# Antibody mutants against a gamma-glutamylcyclotransferase family protein

The target was a gamma-glutamylcyclotransferase family protein from Gammaproteobacteria.

Target sequence: MAFNLHPHRVAVYGTLKRGRSNHGFLKGARYLGTDRLVTITLYDLGPCPAARMEKSQGVEVEVYAVTPRGLNRLDQLEEHIPRSPERSVYDRKEVGTRHGPAWVYLYNLPVKGFRRIVRGGW

Starting antibody Fv: VH: QVQLVQSGAEVKKPGASVKVSCKASGYDILDYPMNWMRQAPGQGLEWMGWIWDSDDLQTYADKFQGRVTFTLDTSISTAYMELSRLRSDDTAVYYCARGKDPVDPLDNYWGQGTLVTVSS VL: DVVMTQSPLSLPVTLGQPASISCRSSQSLLYLGLNNRVHWYLQKPGQSPQLLIYLASDRASGVPDRFSGSGSGTDFTLKISRVEAEDVGVYYCMQKIQLLLTFGQGTKLEIK

Computed backbone of the complex, before any changes:
Amino acid sequence: MAFNLHPHRVAVYGTLKRGRSNHGFLKGARYLGTDRLVTITLYDLGPCPAARMEKSQGVEVEVYAVTPRGLNRLDQLEEHIPRSPERSVYDRKEVGTRHGPAWVYLYNLPVKGFRRIVRGGW
Amino acid sequence: QVQLVQSGAEVKKPGASVKVSCKASGYDILDYPMNWMRQAPGQGLEWMGWIWDSDDLQTYADKFQGRVTFTLDTSISTAYMELSRLRSDDTAVYYCARGKDPVDPLDNYWGQGTLVTVSS
Amino acid sequence: DVVMTQSPLSLPVTLGQPASISCRSSQSLLYLGLNNRVHWYLQKPGQSPQLLIYLASDRASGVPDRFSGSGSGTDFTLKISRVEAEDVGVYYCMQKIQLLLTFGQGTKLEIK
């Protein structure tokens, strides 16, 4: 009998990507591969990107399988409050990827005046 | 109830190392980062960094990079801070502390403090 | 790194009079347009620090209403409307953004 130790998937597009400043928060996660998501657009906030559920020409993401503890750590980093998603700085929603449904952290605050990234990565 | 209990006071000579322990109860130490601070006599609080997982999930403040090491022993719910190549200006009270919420500050979950005295 | 600068560093106050402590940061603490990530602590003699104010202006549980915090961006103020003997100690502002922390130098409040 085998347990699924990594029951959650997360698609990351910013500081959590390999080689970026926050990648260490994915310690213990299993890398599944890359994808291009046409369901999200990025905005460049300067220190970090923000994603919105808006059509794009393909935003590059990395997809990871994470443990429940791993997801809790990412929620703390992204300041997501699972019991009150509407009050969170980032909400998370599932989107389709070639690696299965995965969580994406979506920015809840205004993006007016920030540069859009509709293709590629941040 | 969350409680952090630290090891007792230590007296060290310059050039030595010190390892301070912080035993946690009331929660799983892997669920929150453990912060380390110090306070030299007559001086302010100084953040040294945190550890969340011994296996490369940790951050050190620049001032202490290369001299401080944080570890965890999850089997006994204990965090450790080891400071090497001690100098007299490392004389301080060392604290462990844990926050409750990612956006909130360190709340009232502080250890009682451990005095480390470095003298020749 | 974010630098937090307090003034004054020493604050003698007559019992029953108001006190005011300033904290300035090297960069904006209004995180992502949501709230200010600055907090105030009191360390009474011989004790661990205790939280007074979080997110610039919210009082922690059990903190008397004579303590108030204000400010936004880079400039923040802690006020005590009427200083009591139990308010003696060192006051710190602290910033916490994405789990990284910086304390101010501390303000020692004394009754003169």

All structures and binding effects described here were predicted by computation, and none was measured.

## The Phe25 patch and the target helices

The first mutant combined V103T in the heavy chain (HC) with L99F in the light chain (LC), each chain numbered sequentially. HC Val103 had rested against target Glu79, and LC Leu99 against target Phe25. Predicted affinity was higher, and this became the running best. HC Thr103 only grazed Glu79, while LC Phe99 reached target Phe25, Gln76 and Leu77. The ring plausibly covered this partly hydrophobic patch better, although neither mutation was tested alone.

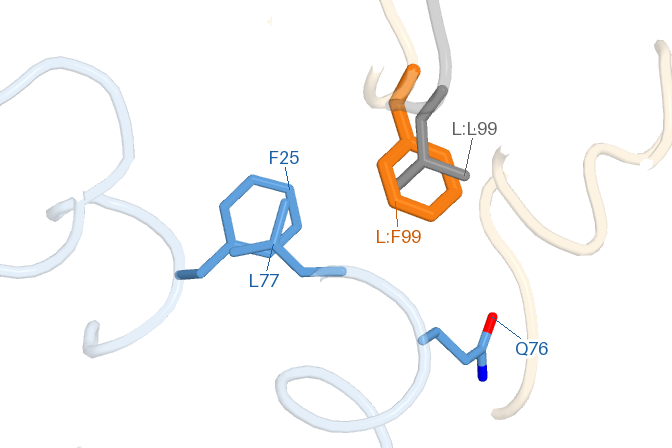
LC L99F beside target Phe25, Gln76 and Leu77, with the old side chain gray, the new one orange and the target blue. The close-ups each come from a single predicted structure, whose polar contacts are dashed; a bond that most other predictions lack is treated as absent in the text.

HC D28R and HC L57V altered a salt bridge to target Arg69 and a packing contact with target Arg73, respectively. The mutant was far inferior by the score. It could not be placed reliably on the target, so no contacts were available to explain the loss.

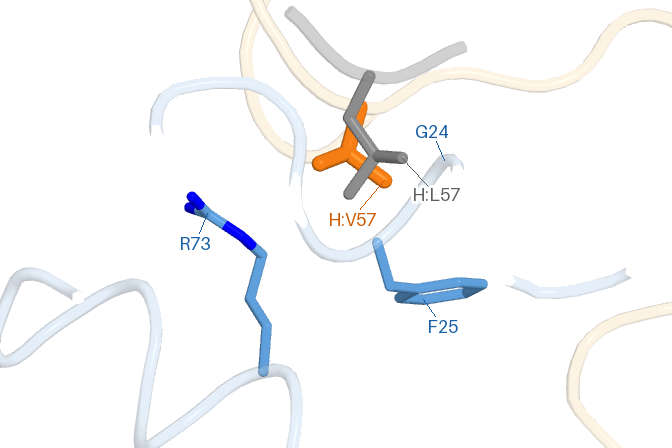
HC L57V with target Gly24, Phe25 and Arg73.

## CDR-L1 and the target loops

LC L34W enlarged a leucine that had touched target Leu109. It proved superior by the score and was carried forward. The tryptophan spread across target Arg87, Ser88, Val89, Asn108 and Leu109, and nearby LC Tyr31 regained contact with target Glu79. Burying more loop surface probably accounted for the gain.

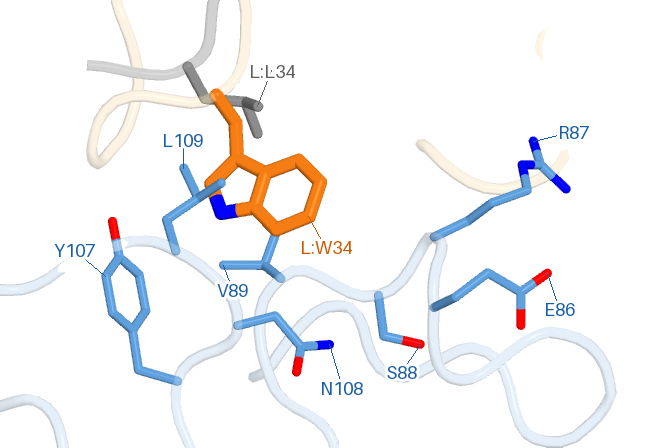
LC L34W with target Glu86 to Val89 and Tyr107 to Leu109.

HC P102R, LC R37S and LC F99A came together. HC Pro102 had lain against target Glu79, LC Arg37 had formed a salt bridge with it, and LC Phe99 had covered the Phe25 patch. Predicted affinity was much lower. In a shifted pose, HC Arg102 took over the salt bridge, LC Ser37 hardly reached Glu79, and LC Ala99 made no lasting contact. The new ion pair apparently could not offset what was lost.

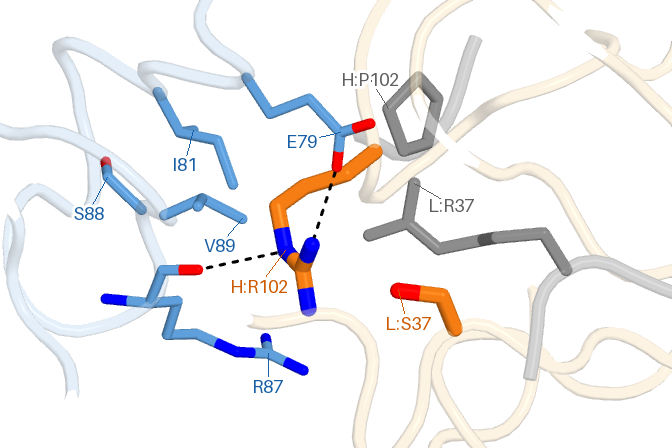
HC P102R and LC R37S with target Glu79, Ile81, Arg87 and Val89.

## Heavy- and light-chain contacts from target Arg69 to Glu79

HC D31Y was paired with LC Y31A. The aspartate had made a salt bridge to target Arg69 and a backbone hydrogen bond to target Gln76, while the tyrosine had touched target Glu79. By the score, the pair was inferior to the running best. The pose moved, and HC Tyr31 lay against target Arg69 and Asn72. LC Ala31 made a backbone hydrogen bond to target Tyr107, but LC Trp34 left target Asn108 and Leu109. Either the missing charge pair or the reduced loop packing could have been responsible.

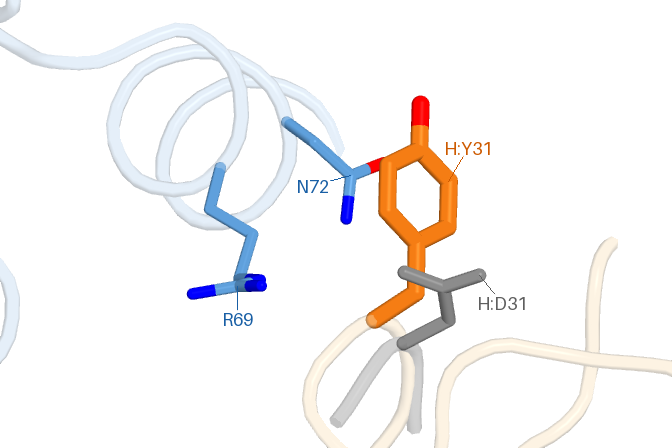
HC D31Y with target Arg69 and Asn72.

HC L57I changed a leucine then touching target Phe25 and Arg73, and LC Y31L replaced the tyrosine beside target Glu79. This mutant had far lower predicted affinity. HC Ile57 kept both contacts and added target Lys27, whereas LC Leu31 only brushed target Phe114, and LC Trp34 lost target Arg87, Ser88 and Asn108. That pattern suggested a disturbed CDR-L1.

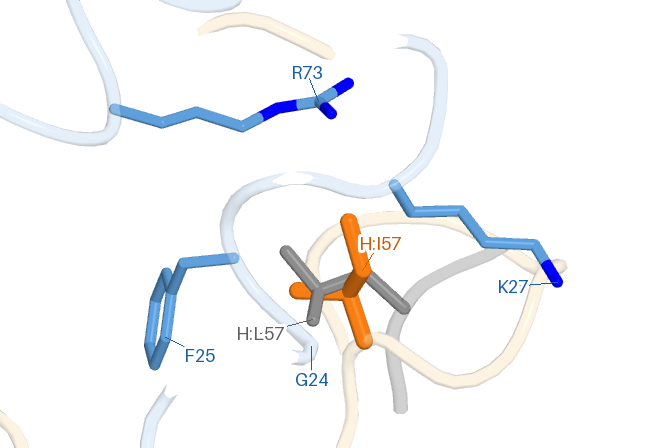
HC L57I with target Phe25, Lys27 and Arg73.

The next mutant carried HC Y32Q, HC D53Q and LC F99H. HC Tyr32 had contacted target Gln76, HC Asp53 had paired with target Arg73, and LC Phe99 had sat on the Phe25 patch. It was greatly inferior by the score. No dependable pose emerged, so the loss of hydrophobic surface and of a charge remained only a possible explanation.

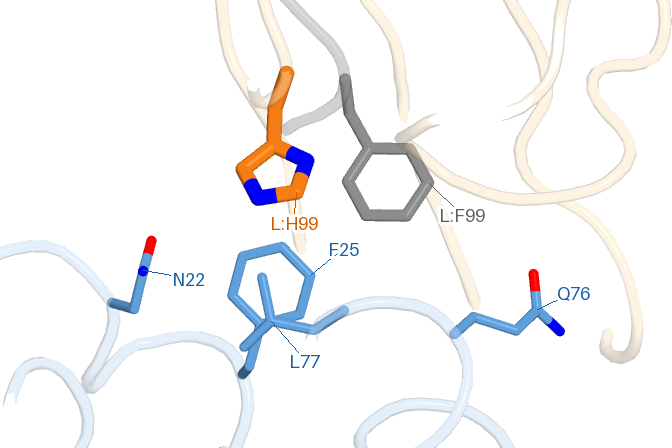
LC F99H with target Asn22, Phe25, Gln76 and Leu77.

HC D31S and HC W52N replaced an acidic partner of target Arg69 and a tryptophan spanning target Phe25, Arg73 and Gln76. Predicted affinity fell far below that of the running best. The binding geometry was uncertain, but small neutral side chains presumably could supply neither the charge nor the broad ring.

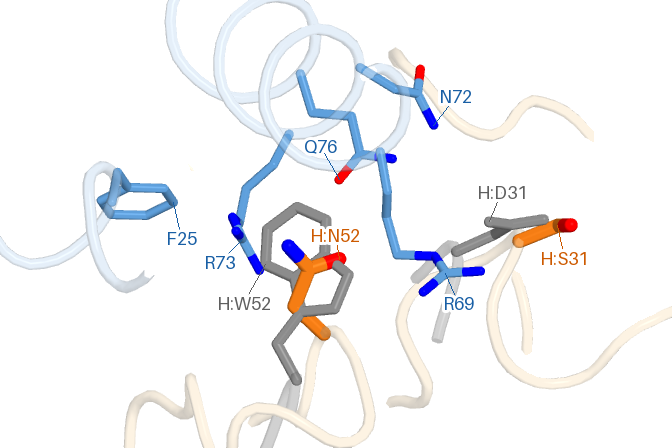
HC W52N and HC D31S with target Phe25, Arg69, Arg73 and Gln76.

HC P102T and LC R37W changed the proline that touched target Glu79 and the arginine that paired with it. The result was far inferior by the score. The pose shifted, with HC Thr102 against target Gln76 and LC Trp37 against target Glu79 and Val89. LC Leu32 lost its backbone hydrogen bond to target Tyr107. Aromatic bulk was probably a poor substitute for a polar bond to the carboxylate.

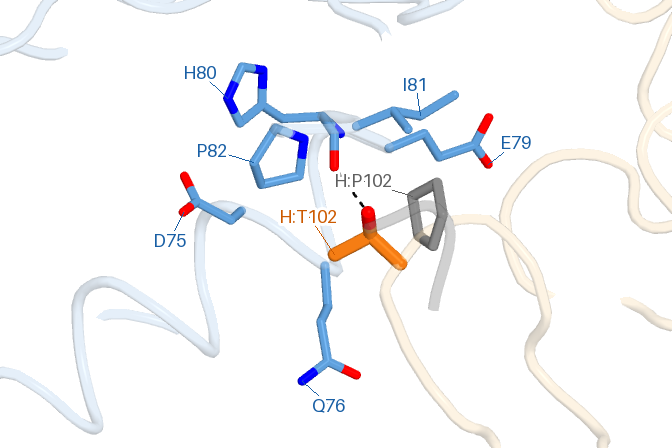
HC P102T with target Gln76, Glu79 and Ile81, the old binder laid onto the new pose.

## CDR-H3, CDR-H1 and CDR-L1

HC D104G removed a side chain with no persistent target contact. Predicted affinity was much lower. The glycine made no contact either, but HC Leu57 lost target Arg73, HC Thr103 lost target Ile81, and LC Tyr31 lost target Glu79. Glycine may have loosened CDR-H3 and unsettled the surrounding interface.

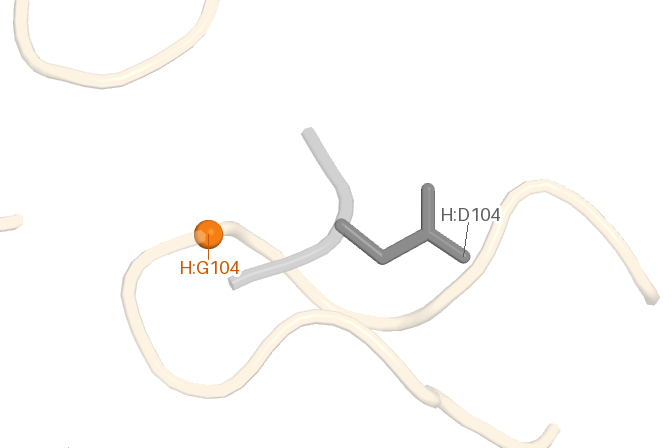
HC D104G, the old binder laid onto the new pose, with no target residue near enough to draw.

HC D28K and HC L30P both altered partners of target Arg69, one ionic and one nonpolar. The score was essentially unchanged, and neither was kept. HC Pro30 preserved the packing, while HC Lys28 made no steady contact. This salt bridge therefore seemed dispensable, and its loss alone was unlikely to explain the earlier D28R mutant.

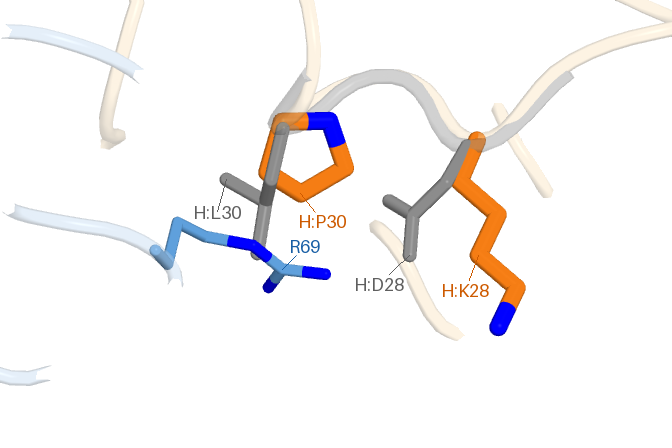
HC L30P and HC D28K with target Arg69.

LC Y31F removed just the hydroxyl from the tyrosine against target Glu79. The mutant was inferior by the score. LC Phe31 had no stable contact, LC Trp34 lost target Asn108, and LC Gln98 lost a hydrogen bond to target Asn22. The hydroxyl may have helped seat the ring beside the acid, consistent with the alanine and leucine mutants.

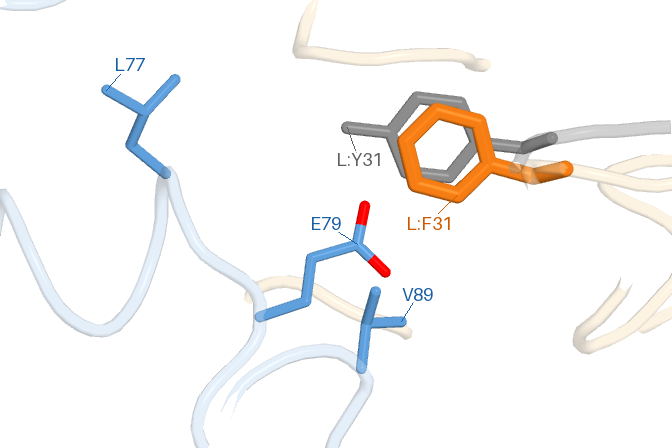
LC Y31F with target Leu77, Glu79 and Val89.

## Around target Lys27 and the Glu79 loop

HC D56G and HC G99L changed an aspartate resting on target Lys27 and a glycine with no regular target contact. Predicted affinity was higher, making this the running best. HC Gly56 scarcely met Lys27 and HC Leu99 stayed off the target, so the contacts did not explain the gain.

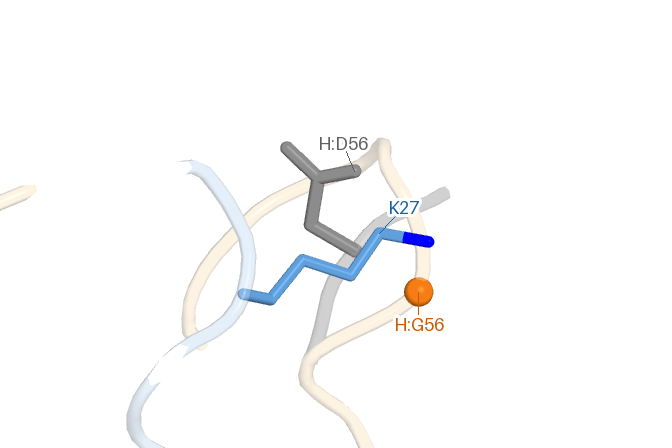
HC D56G with target Lys27.

HC N108D, LC W34L and LC R37H followed. HC Asn108 had no steady target contact, LC Trp34 had covered the loops around target Val89 and Leu109, and LC Arg37 had paired with target Glu79. The combination was superior by the score, and all three were kept. The restored LC Leu34 held the tryptophan's contacts except target Asn108, and LC His37 hydrogen-bonded to Glu79. HC Asp101 met target Gln76, and HC Pro102 gained a backbone hydrogen bond to target Arg83. Closer CDR-H3 engagement may have outweighed two costs: HC Lys100 approached the like-charged Arg83, and HC Asp53 lost its salt bridge to target Arg73.

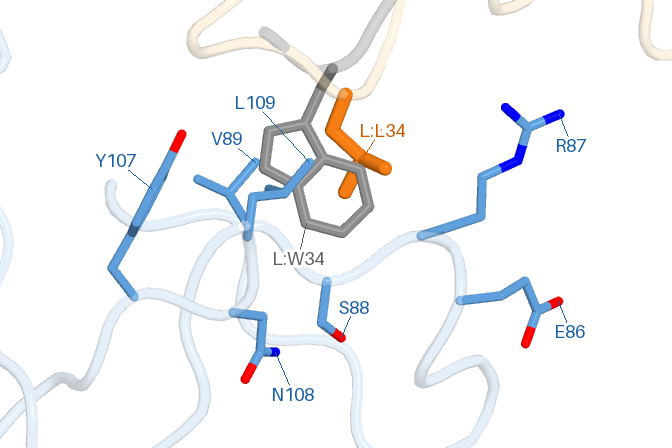
LC W34L with target Glu86 to Val89 and Tyr107 to Leu109.

HC D101N neutralized the aspartate lying against target Gln76. Predicted affinity stayed about level, and the running best stood. HC Asn101 hydrogen-bonded to Gln76, and HC Lys100 no longer sat near target Arg83, but HC Pro102 and Asp104 lost their backbone hydrogen bonds to that arginine. These effects may have cancelled.

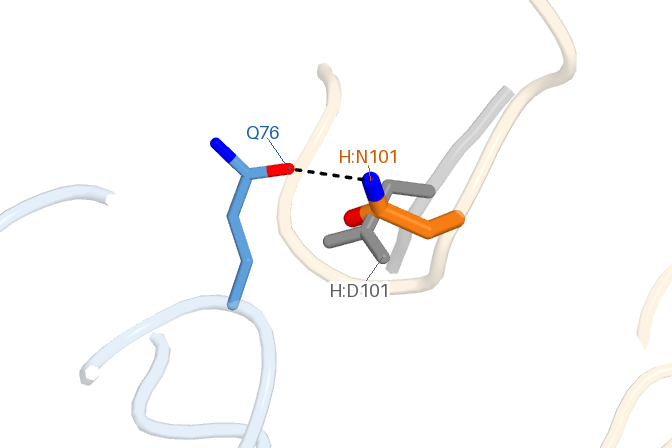
HC D101N with target Gln76.

## The whole interface

The best design overall carried HC D56G, G99L, V103T and N108D with LC R37H and L99F. Its predicted affinity was far higher than that of the starting antibody, and its interface was modelled with confidence.

Final sequence: VH: QVQLVQSGAEVKKPGASVKVSCKASGYDILDYPMNWMRQAPGQGLEWMGWIWDSDGLQTYADKFQGRVTFTLDTSISTAYMELSRLRSDDTAVYYCARLKDPTDPLDDYWGQGTLVTVSS VL: DVVMTQSPLSLPVTLGQPASISCRSSQSLLYLGLNNHVHWYLQKPGQSPQLLIYLASDRASGVPDRFSGSGSGTDFTLKISRVEAEDVGVYYCMQKIQFLLTFGQGTKLEIK

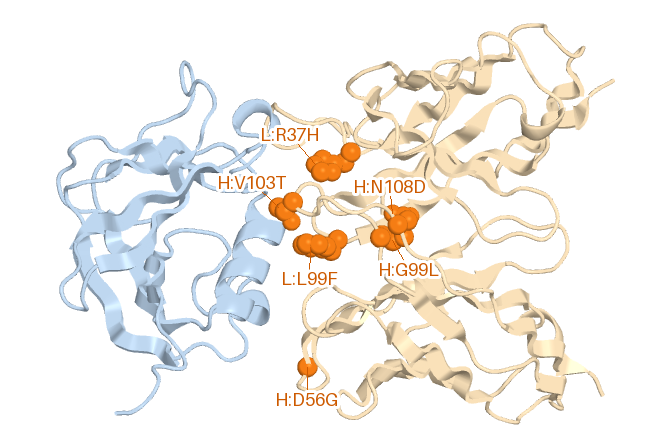
The final complex, with the target pale blue, the antibody pale orange and side chains that differ from the start as orange spheres.

The predictions favored aromatic cover around target Phe25 and Gln76, supplied by HC Trp50, HC Trp52 and LC Phe99, with acidic HC Asp31 facing target Arg69. At target Glu79 they favored tyrosine at LC 31 and a hydrogen-bond donor able to engage the acid, histidine or arginine, at LC 37. The loops around target Val89 and Leu109 suited a hydrophobic residue at LC 34, with tryptophan or leucine serving in different backgrounds. CDR-H3 contributed backbone hydrogen bonds to target Arg83.

The clearest changes to avoid, each predicted to weaken binding on its own, were glycine at HC 104 and loss of the LC Tyr31 hydroxyl. Combined mutants also argued, less directly, against shrinking HC Trp52 or LC Phe99 and against replacing HC Asp31 or HC Pro102.